The surface this antibody Fv covered ran along a partly acidic helix, through a loop and into a strand, with an arginine-bearing loop alongside. It belonged to an AsnC family transcriptional regulator from Candidatus Woesearchaeota. Nothing was measured in a lab: the structures and the effects on binding were all computed.

Target sequence: MTAAMHWGDPLISAFVLIAVRAGREKKVLNEIQGVKGIEFVNELYGEWDLIAKLEGEQLEAIDHIISDDIRTNPDVKLTSTMIVAR

Starting antibody: VH: QVQLVESGGGLIQPGGSLRLSCAVSGFTFSKNAMTWVRQAPGKGLEWVSVILESGRTKYADSVVGRFTISRDNSKNTLYLQMNSLRAEDTAVYYCASTDPEERNIWDFAYWGQGTLVTVSS VL: DIQMTQSPSTLSASVGDRVTITCRASQSTTDNLAWYQQKPGKAPKLLIYDVDELQSGVPSRFSGSGSGTEFTLTISSLQPDDFATYYCQQVDSSLRVTFGQGTKVDIK

Computed backbone of the complex, before any changes:
Amino acid sequence: MTAAMHWGDPLISAFVLIAVRAGREKKVLNEIQGVKGIEFVNELYGEWDLIAKLEGEQLEAIDHIISDDIRTNPDVKLTSTMIVAR
Amino acid sequence: QVQLVESGGGLIQPGGSLRLSCAVSGFTFSKNAMTWVRQAPGKGLEWVSVILESGRTKYADSVVGRFTISRDNSKNTLYLQMNSLRAEDTAVYYCASTDPEERNIWDFAYWGQGTLVTVSS
Amino acid sequence: DIQMTQSPSTLSASVGDRVTITCRASQSTTDNLAWYQQKPGKAPKLLIYDVDELQSGVPSRFSGSGSGTEFTLTISSLQPDDFATYYCQQVDSSLRVTFGQGTKVDIK
Repeated sequence: MTAAMHWGDPLISAFVLIAVRAGREKKVLNEIQGVKGIEFVNELYGEWDLIAKLEGEQLEAIDHIISDDIRTNPDVKLTSTMIVAR
Repeated sequence: QVQLVESGGGLIQPGGSLRLSCAVSGFTFSKNAMTWVRQAPGKGLEWVSVILESGRTKYADSVVGRFTISRDNSKNTLYLQMNSLRAEDTAVYYCASTDPEERNIWDFAYWGQGTLVTVSS
Repeated sequence: DIQMTQSPSTLSASVGDRVTITCRASQSTTDNLAWYQQKPGKAPKLLIYDVDELQSGVPSRFSGSGSGTEFTLTISSLQPDDFATYYCQQVDSSLRVTFGQGTKVDIK
């Protein structure tokens, strides 16, 4: 019997657009893509350089990842977060 | 509008302790990192410490082990507990922060007015 | 720690002059490099972030450039309001922050 029999707790999802210093896109992608709570990170063409999909049980968990693992990276210039609506 | 207001500075003898406060308004305090920077009279700026949204902290080598940064999100207040004070800790102490929603946390766009700490016998 | 050395330490210039201040890192640092202006008795004011991005409300005569170990702040045409001390700031990959020692600009 596993203790993980909880069903139906919806994860909160967010998409985070990330602008980085020119030429640092792959470096930043590699630094953040392994972070727990980040489902994927993709490189973009255009105004924004990266997009990350984050998941967490609470909005606070999303905020921790953004603050501690993304906005702290010195090569990250800006972030913009969109919380997925249900 | 964003406001950061430091308090708690004063005159203290070497070896003493002092607690600084920084009251914050105008942004969601709990979602942002907060930083202390100090400036000795007539000297340049020196980074002291940061506390992240998660509560993780970092300190300059000159203060590690003596100073403790903390935050109380229910009061929108940042603290700096300073122990074992030395003459070289004499400075104006500033709290600082960046735009809490979009920017890198190291771009200190918002500063308080500073509070003076004087360590002298 | 990475040390940041500014040059010159002081300078005097006339209104309208082009002023260049350099900040040199003791070893290669990140591109998170900022410039601050400070007037006596006041808190620092952010001018430039991420090497070359102008902070909102800062006049366009201010600009930044550089990479690696050498960074510059340029004031294209010095104005009376630009009398101040200027500081660079870097953060390294270990998340330690260092300011340069400052450059005082006197207007004559």

Numbering runs sequentially along each chain, and antibody residues are marked heavy or light.

## Variant 1: Heavy 53 and 105

With heavy E53Q and I105V, the antibody was predicted to bind better, and this became the running best. Heavy Gln53 kept the hydrogen bond to target His64 while removing a negative charge beside target Asp68. Heavy Val105 made the same contacts as isoleucine. Relief of repulsion was a plausible cause, though neither swap was tested alone.

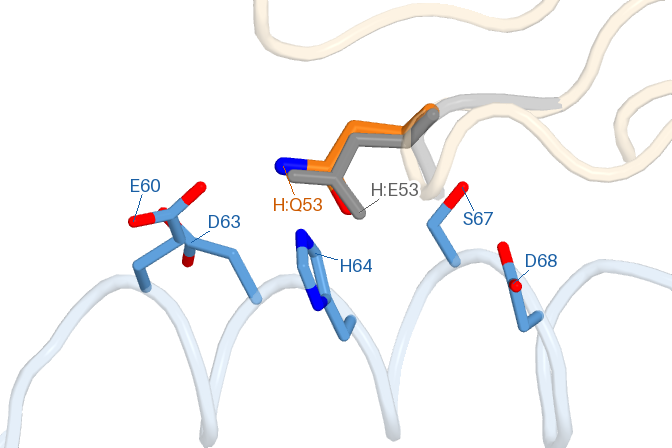
Heavy E53Q near target His64 and Asp68, with the old side chain gray, the new one orange and target residues blue. Only one of the repeated predictions is pictured each time, with dashes for its possible hydrogen bonds; some don't hold up in repeat predictions, and the text doesn't count them.

## Variant 2: Moving aspartates

Heavy D99S and N104D plus light D31N were predicted to make binding far worse. Heavy Asn104 had hydrogen-bonded to the backbone of target Arg71, Asn73 and Val76, and light Asp31 had formed salt bridges with target Arg21 and Arg24. The variant could not be placed reliably, leaving its new contacts unknown.

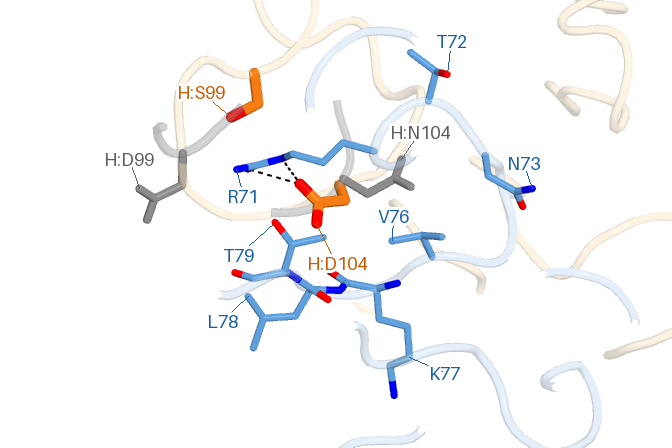
Heavy N104D and D99S with target Arg71, Asn73 and Val76.

## Variant 3: Bulk and charge

Combining heavy S54F and R56E with light E53Q gave far worse predicted binding. Heavy Ser54 had hydrogen-bonded to target Asp68, and light Glu53 had paired with target Lys77. No trustworthy pose emerged, but a bulky ring and another acid may have suited the acidic helix poorly.

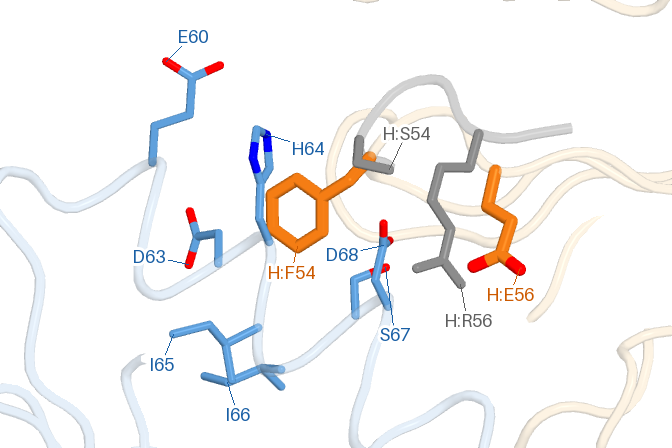
Heavy S54F and R56E, laid onto the earlier pose, near target His64 and Asp68.

## Variant 4: Smaller side chains

Heavy N104S with light D50G left predicted binding about the same, and neither was kept. Heavy Ser104 lacked asparagine's side-chain hydrogen bonds but bonded backbone to backbone with target Lys77. Light Gly50 stopped resting against that lysine while retaining its backbone bond with target Arg21.

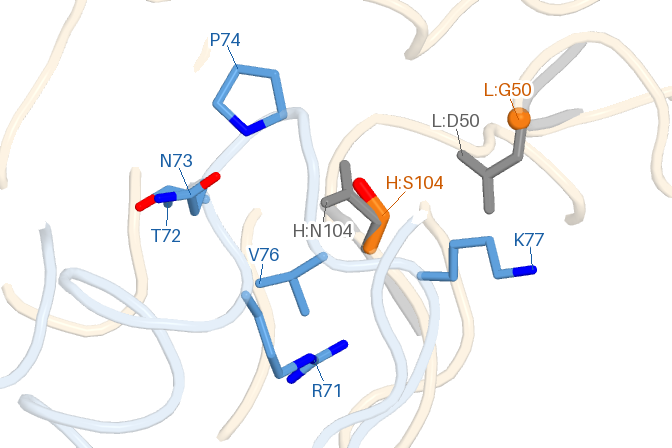
Heavy N104S and light D50G with target Arg71, Asn73 and Lys77.

## Variant 5: Across three loops

A variant carrying heavy R56L, heavy V105N and light D31S was predicted to bind far worse. It put a polar group where heavy Val105 had nestled against target Arg71 and Thr72, and removed the charge behind light Asp31's salt bridges. Without a dependable pose, the cause stayed open.

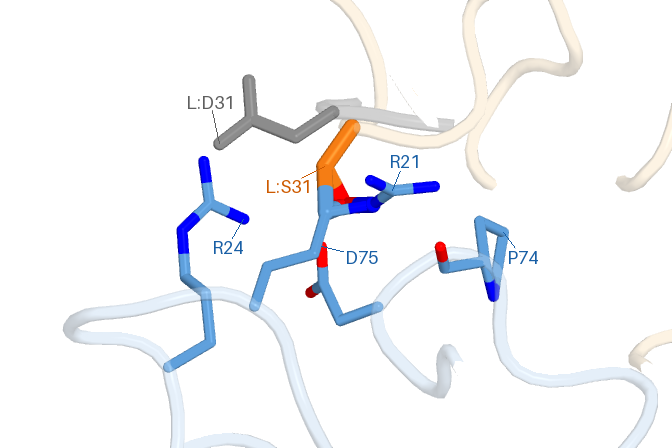
Light D31S near target Arg21 and Arg24.

## Variant 6: The third loop of each chain

Predicted binding was worse after heavy P100F, heavy V105T and light V91I. Heavy Pro100 had grazed target Arg71, and light Val91 had sat against target Pro74. The new pose was uncertain. As in variant 5, a polar residue at heavy 105 may have contributed.

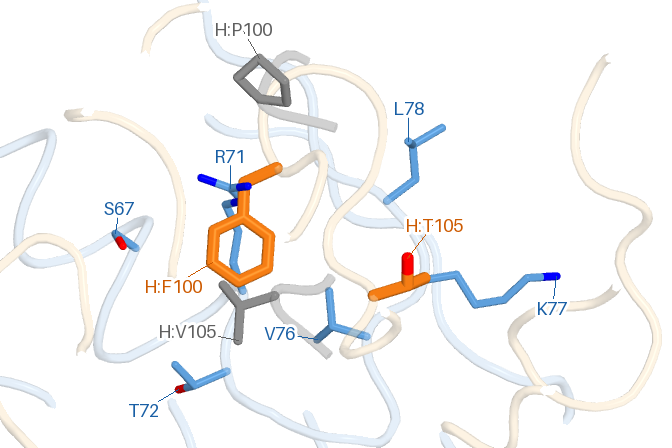
Heavy V105T and P100F, overlaid on the earlier pose, near target Arg71 and Thr72.

## Variant 7: Light 95 alone

Light L95S made little difference to predicted binding and was set aside. Leucine had leaned on target Thr72 and Pro74, whereas serine only brushed Thr72, suggesting that this packing was dispensable.

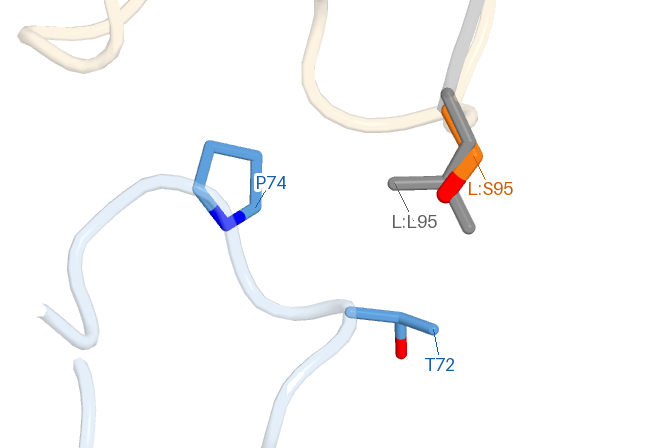
Light L95S beside target Thr72 and Pro74.

## Variant 8: Aromatic rings

Heavy K31H, light D31F and light L95Y together were predicted to bind worse. Light Phe31 lay against target Arg21 and Arg24 but could not form aspartate's salt bridges. Light Tyr95 gained a hydrogen bond to target Thr72, heavy His31 stayed marginal, and heavy Glu102 lost a bond to target Thr79. No single swap could be blamed.

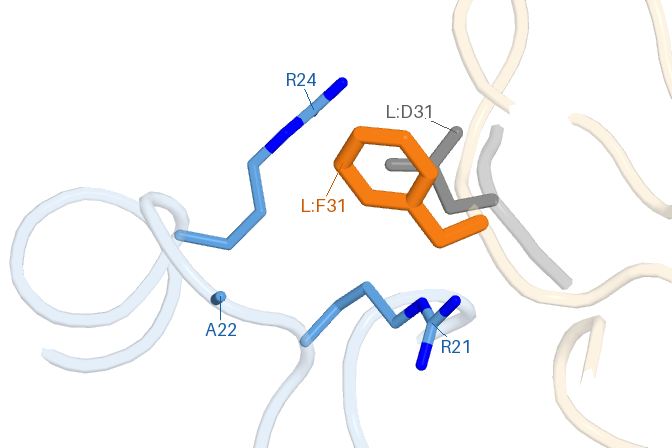
Light D31F with target Arg21 and Arg24.

## Variant 9: Light 30 and 32

The pair light T30N and N32L gave worse predicted binding. Light Leu32 still touched target Pro74, but its hydrocarbon side chain could not replace asparagine's hydrogen bond to that backbone. Contacts with target Arg21 also shifted: light Asn30 gained a backbone bond, while light Asp31 lost its salt bridge.

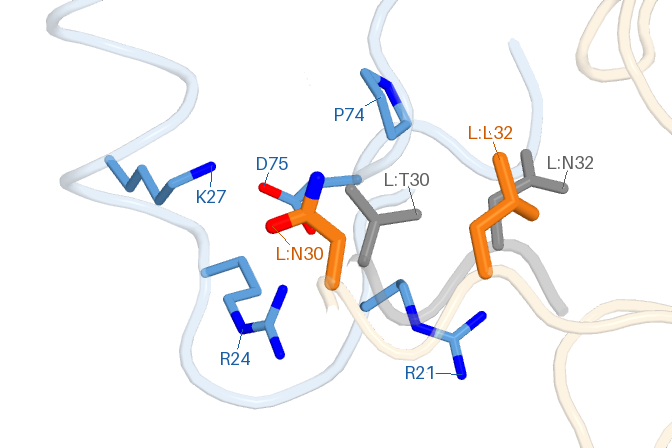
Light T30N and N32L near target Arg21 and Pro74.

## Variant 10: At the margins

Heavy D99E, light T29I and light R96Q were predicted to bind better and joined the running best. None touched the target firmly, so direct contacts did not explain the gain. The light loops may have resettled: light Thr30 gained a hydrogen bond to target Asp75 and light Asp50 paired with target Arg21, while light Asp31 lost its salt bridges.

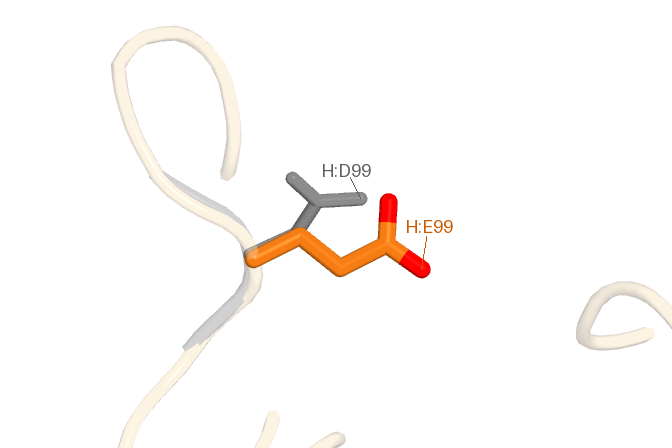
Heavy D99E, with no target residue near enough to draw.

## Variant 11: Arginine by the helix

Adding heavy Q53R, light T30S and light N32Y made predicted binding far worse. Heavy Arg53 formed a salt bridge with target Asp63, but lost the hydrogen bond to target His64 and brought positive charge close to target Arg71. Light Ser30 also lacked the bond to target Asp75. Repulsion and lost bonds could both have mattered.

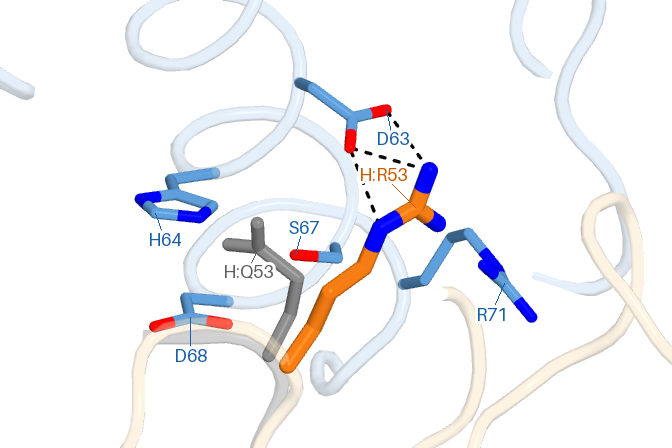
Heavy Q53R among target Asp63, His64 and Arg71.

## Variant 12: Heavy 104 alone

By itself, heavy N104D was predicted to bind far worse. Aspartate paired with target Arg21 and gave up the bonds to the backbone of target Arg71, Asn73, Val76 and Lys77. Unlike asparagine, charged aspartate cannot donate side-chain hydrogen bonds to carbonyl oxygens. Since neutral serine had been tolerated in variant 4, the charge itself was probably the larger problem.

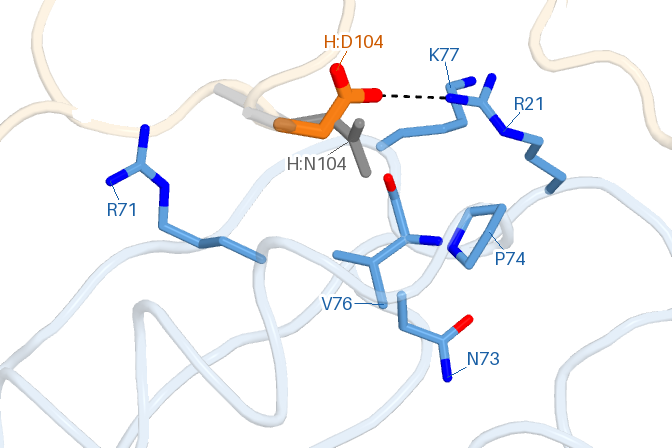
Heavy N104D with target Arg21, Arg71, Asn73 and Val76.

## Variant 13: Replacing a proline

Heavy P100S yielded better predicted binding and was carried forward. Where proline had only skimmed target Arg71, serine made a backbone hydrogen bond with it, and heavy Trp106 settled against target Thr72. Removing proline's rigid ring may have let the loop fit more closely, although phenylalanine had brought no gain amid the other swaps of variant 6.

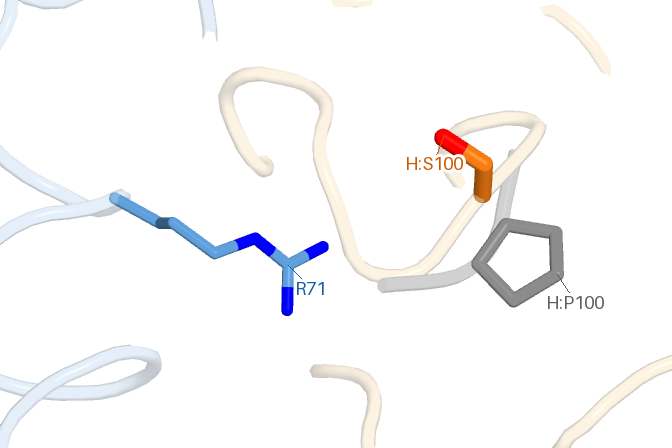
Heavy P100S beside target Arg71.

## Variant 14: Heavy 52

With heavy L52T, the antibody was predicted to bind worse. Leucine's packing against target Asp68 and Thr72 gave way to hydrogen bonds with target Ser67 and Asp68, while neighboring heavy Gln53 lost its hold on target His64 and Asp68. The new bonds apparently did not repay those losses.

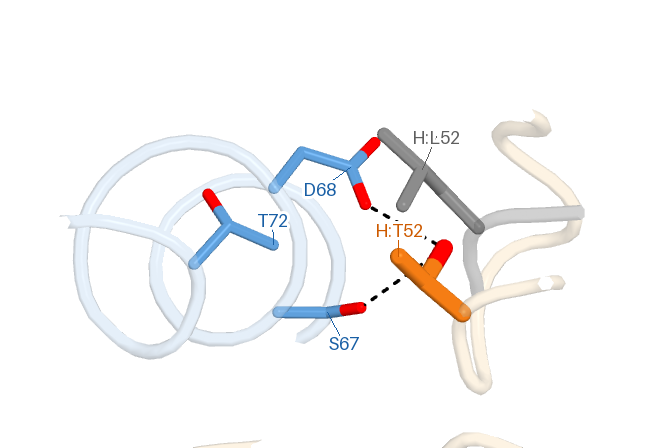
Heavy L52T near target Ser67, Asp68 and Thr72.

## Variant 15: Aspartates and a lysine

Heavy G55D, heavy E99D and light L95K were predicted to bind better and became the running best, restoring the original heavy Asp99. Light Lys95 pressed on target Thr72, which leucine had by then scarcely reached. Neither aspartate held a steady target contact, but heavy Lys31 and Arg56 gained salt bridges to target Asp63 and Asp69, respectively, so the benefit may have been indirect.

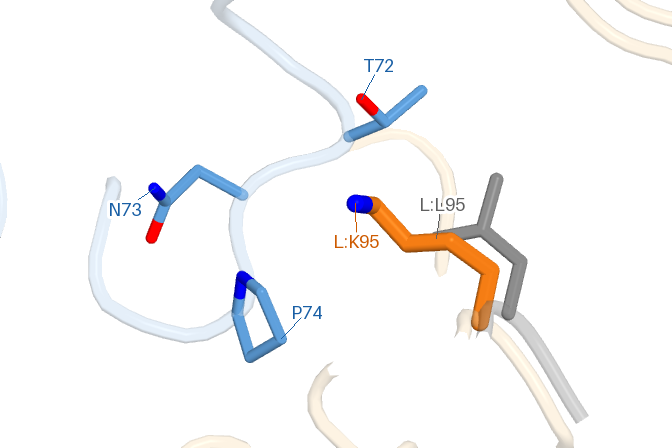
Light L95K beside target Thr72, Asn73 and Pro74.

## Variant 16: Tyrosines and a glutamine

Predicted binding held roughly steady with heavy E102Y, light D31Y and light K95Q, so the running best stood. Heavy Tyr102 preserved the backbone bonds with target Thr79. Light Tyr31 reached target Arg24 and light Gln95 hydrogen-bonded to target Thr72, with no evident net benefit.

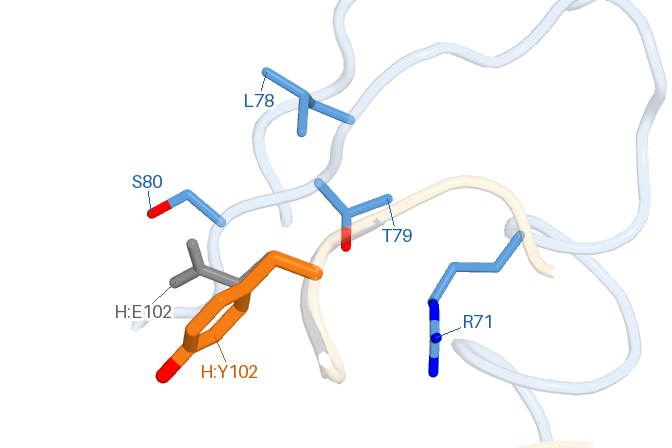
Heavy E102Y near target Leu78, Thr79 and Ser80.

## What this target wanted

Variant 15 was the overall best, predicted to bind far better than the start, with a confidently modelled interface. It carried heavy E53Q, G55D, P100S and I105V, and light T29I, L95K and R96Q.

Final antibody: VH: QVQLVESGGGLIQPGGSLRLSCAVSGFTFSKNAMTWVRQAPGKGLEWVSVILQSDRTKYADSVVGRFTISRDNSKNTLYLQMNSLRAEDTAVYYCASTDSEERNVWDFAYWGQGTLVTVSS VL: DIQMTQSPSTLSASVGDRVTITCRASQSITDNLAWYQQKPGKAPKLLIYDVDELQSGVPSRFSGSGSGTEFTLTISSLQPDDFATYYCQQVDSSKQVTFGQGTKVDIK

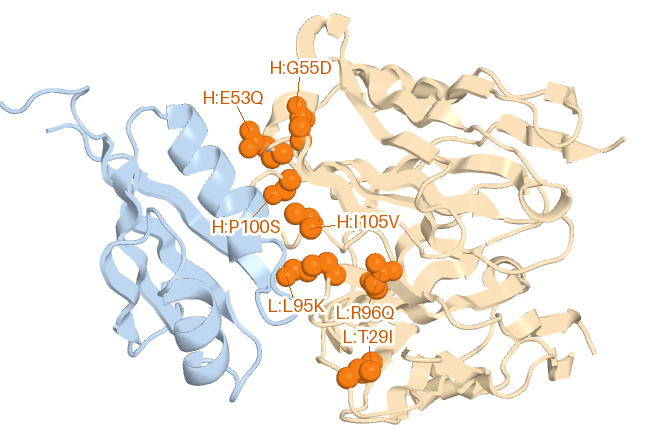
The final complex, with the target pale blue, the antibody pale orange and changed side chains as orange spheres.

The predictions favored heavy residues 100 to 106 following the target from Arg71 to Thr79, largely through backbone hydrogen bonds. That meant serine at heavy 100, a neutral hydrogen-bond donor such as asparagine at heavy 104, and probably a nonpolar residue at heavy 105. Along the helix, they favored hydrophobic heavy Leu52 and neutral, polar heavy Gln53 and Ser54, with heavy Lys31 and Arg56 meeting the target's aspartates. The light chain covered target Arg21, Pro74 and Lys77 with mostly polar and acidic residues, while light 95 tolerated several side chains.

The clearest things to avoid were aspartate at heavy 104 and threonine at heavy 52, each predicted to bind worse on its own. Combined swaps also argued, less firmly, against either charge at heavy 53, which sat within reach of both target Asp68 and target Arg71.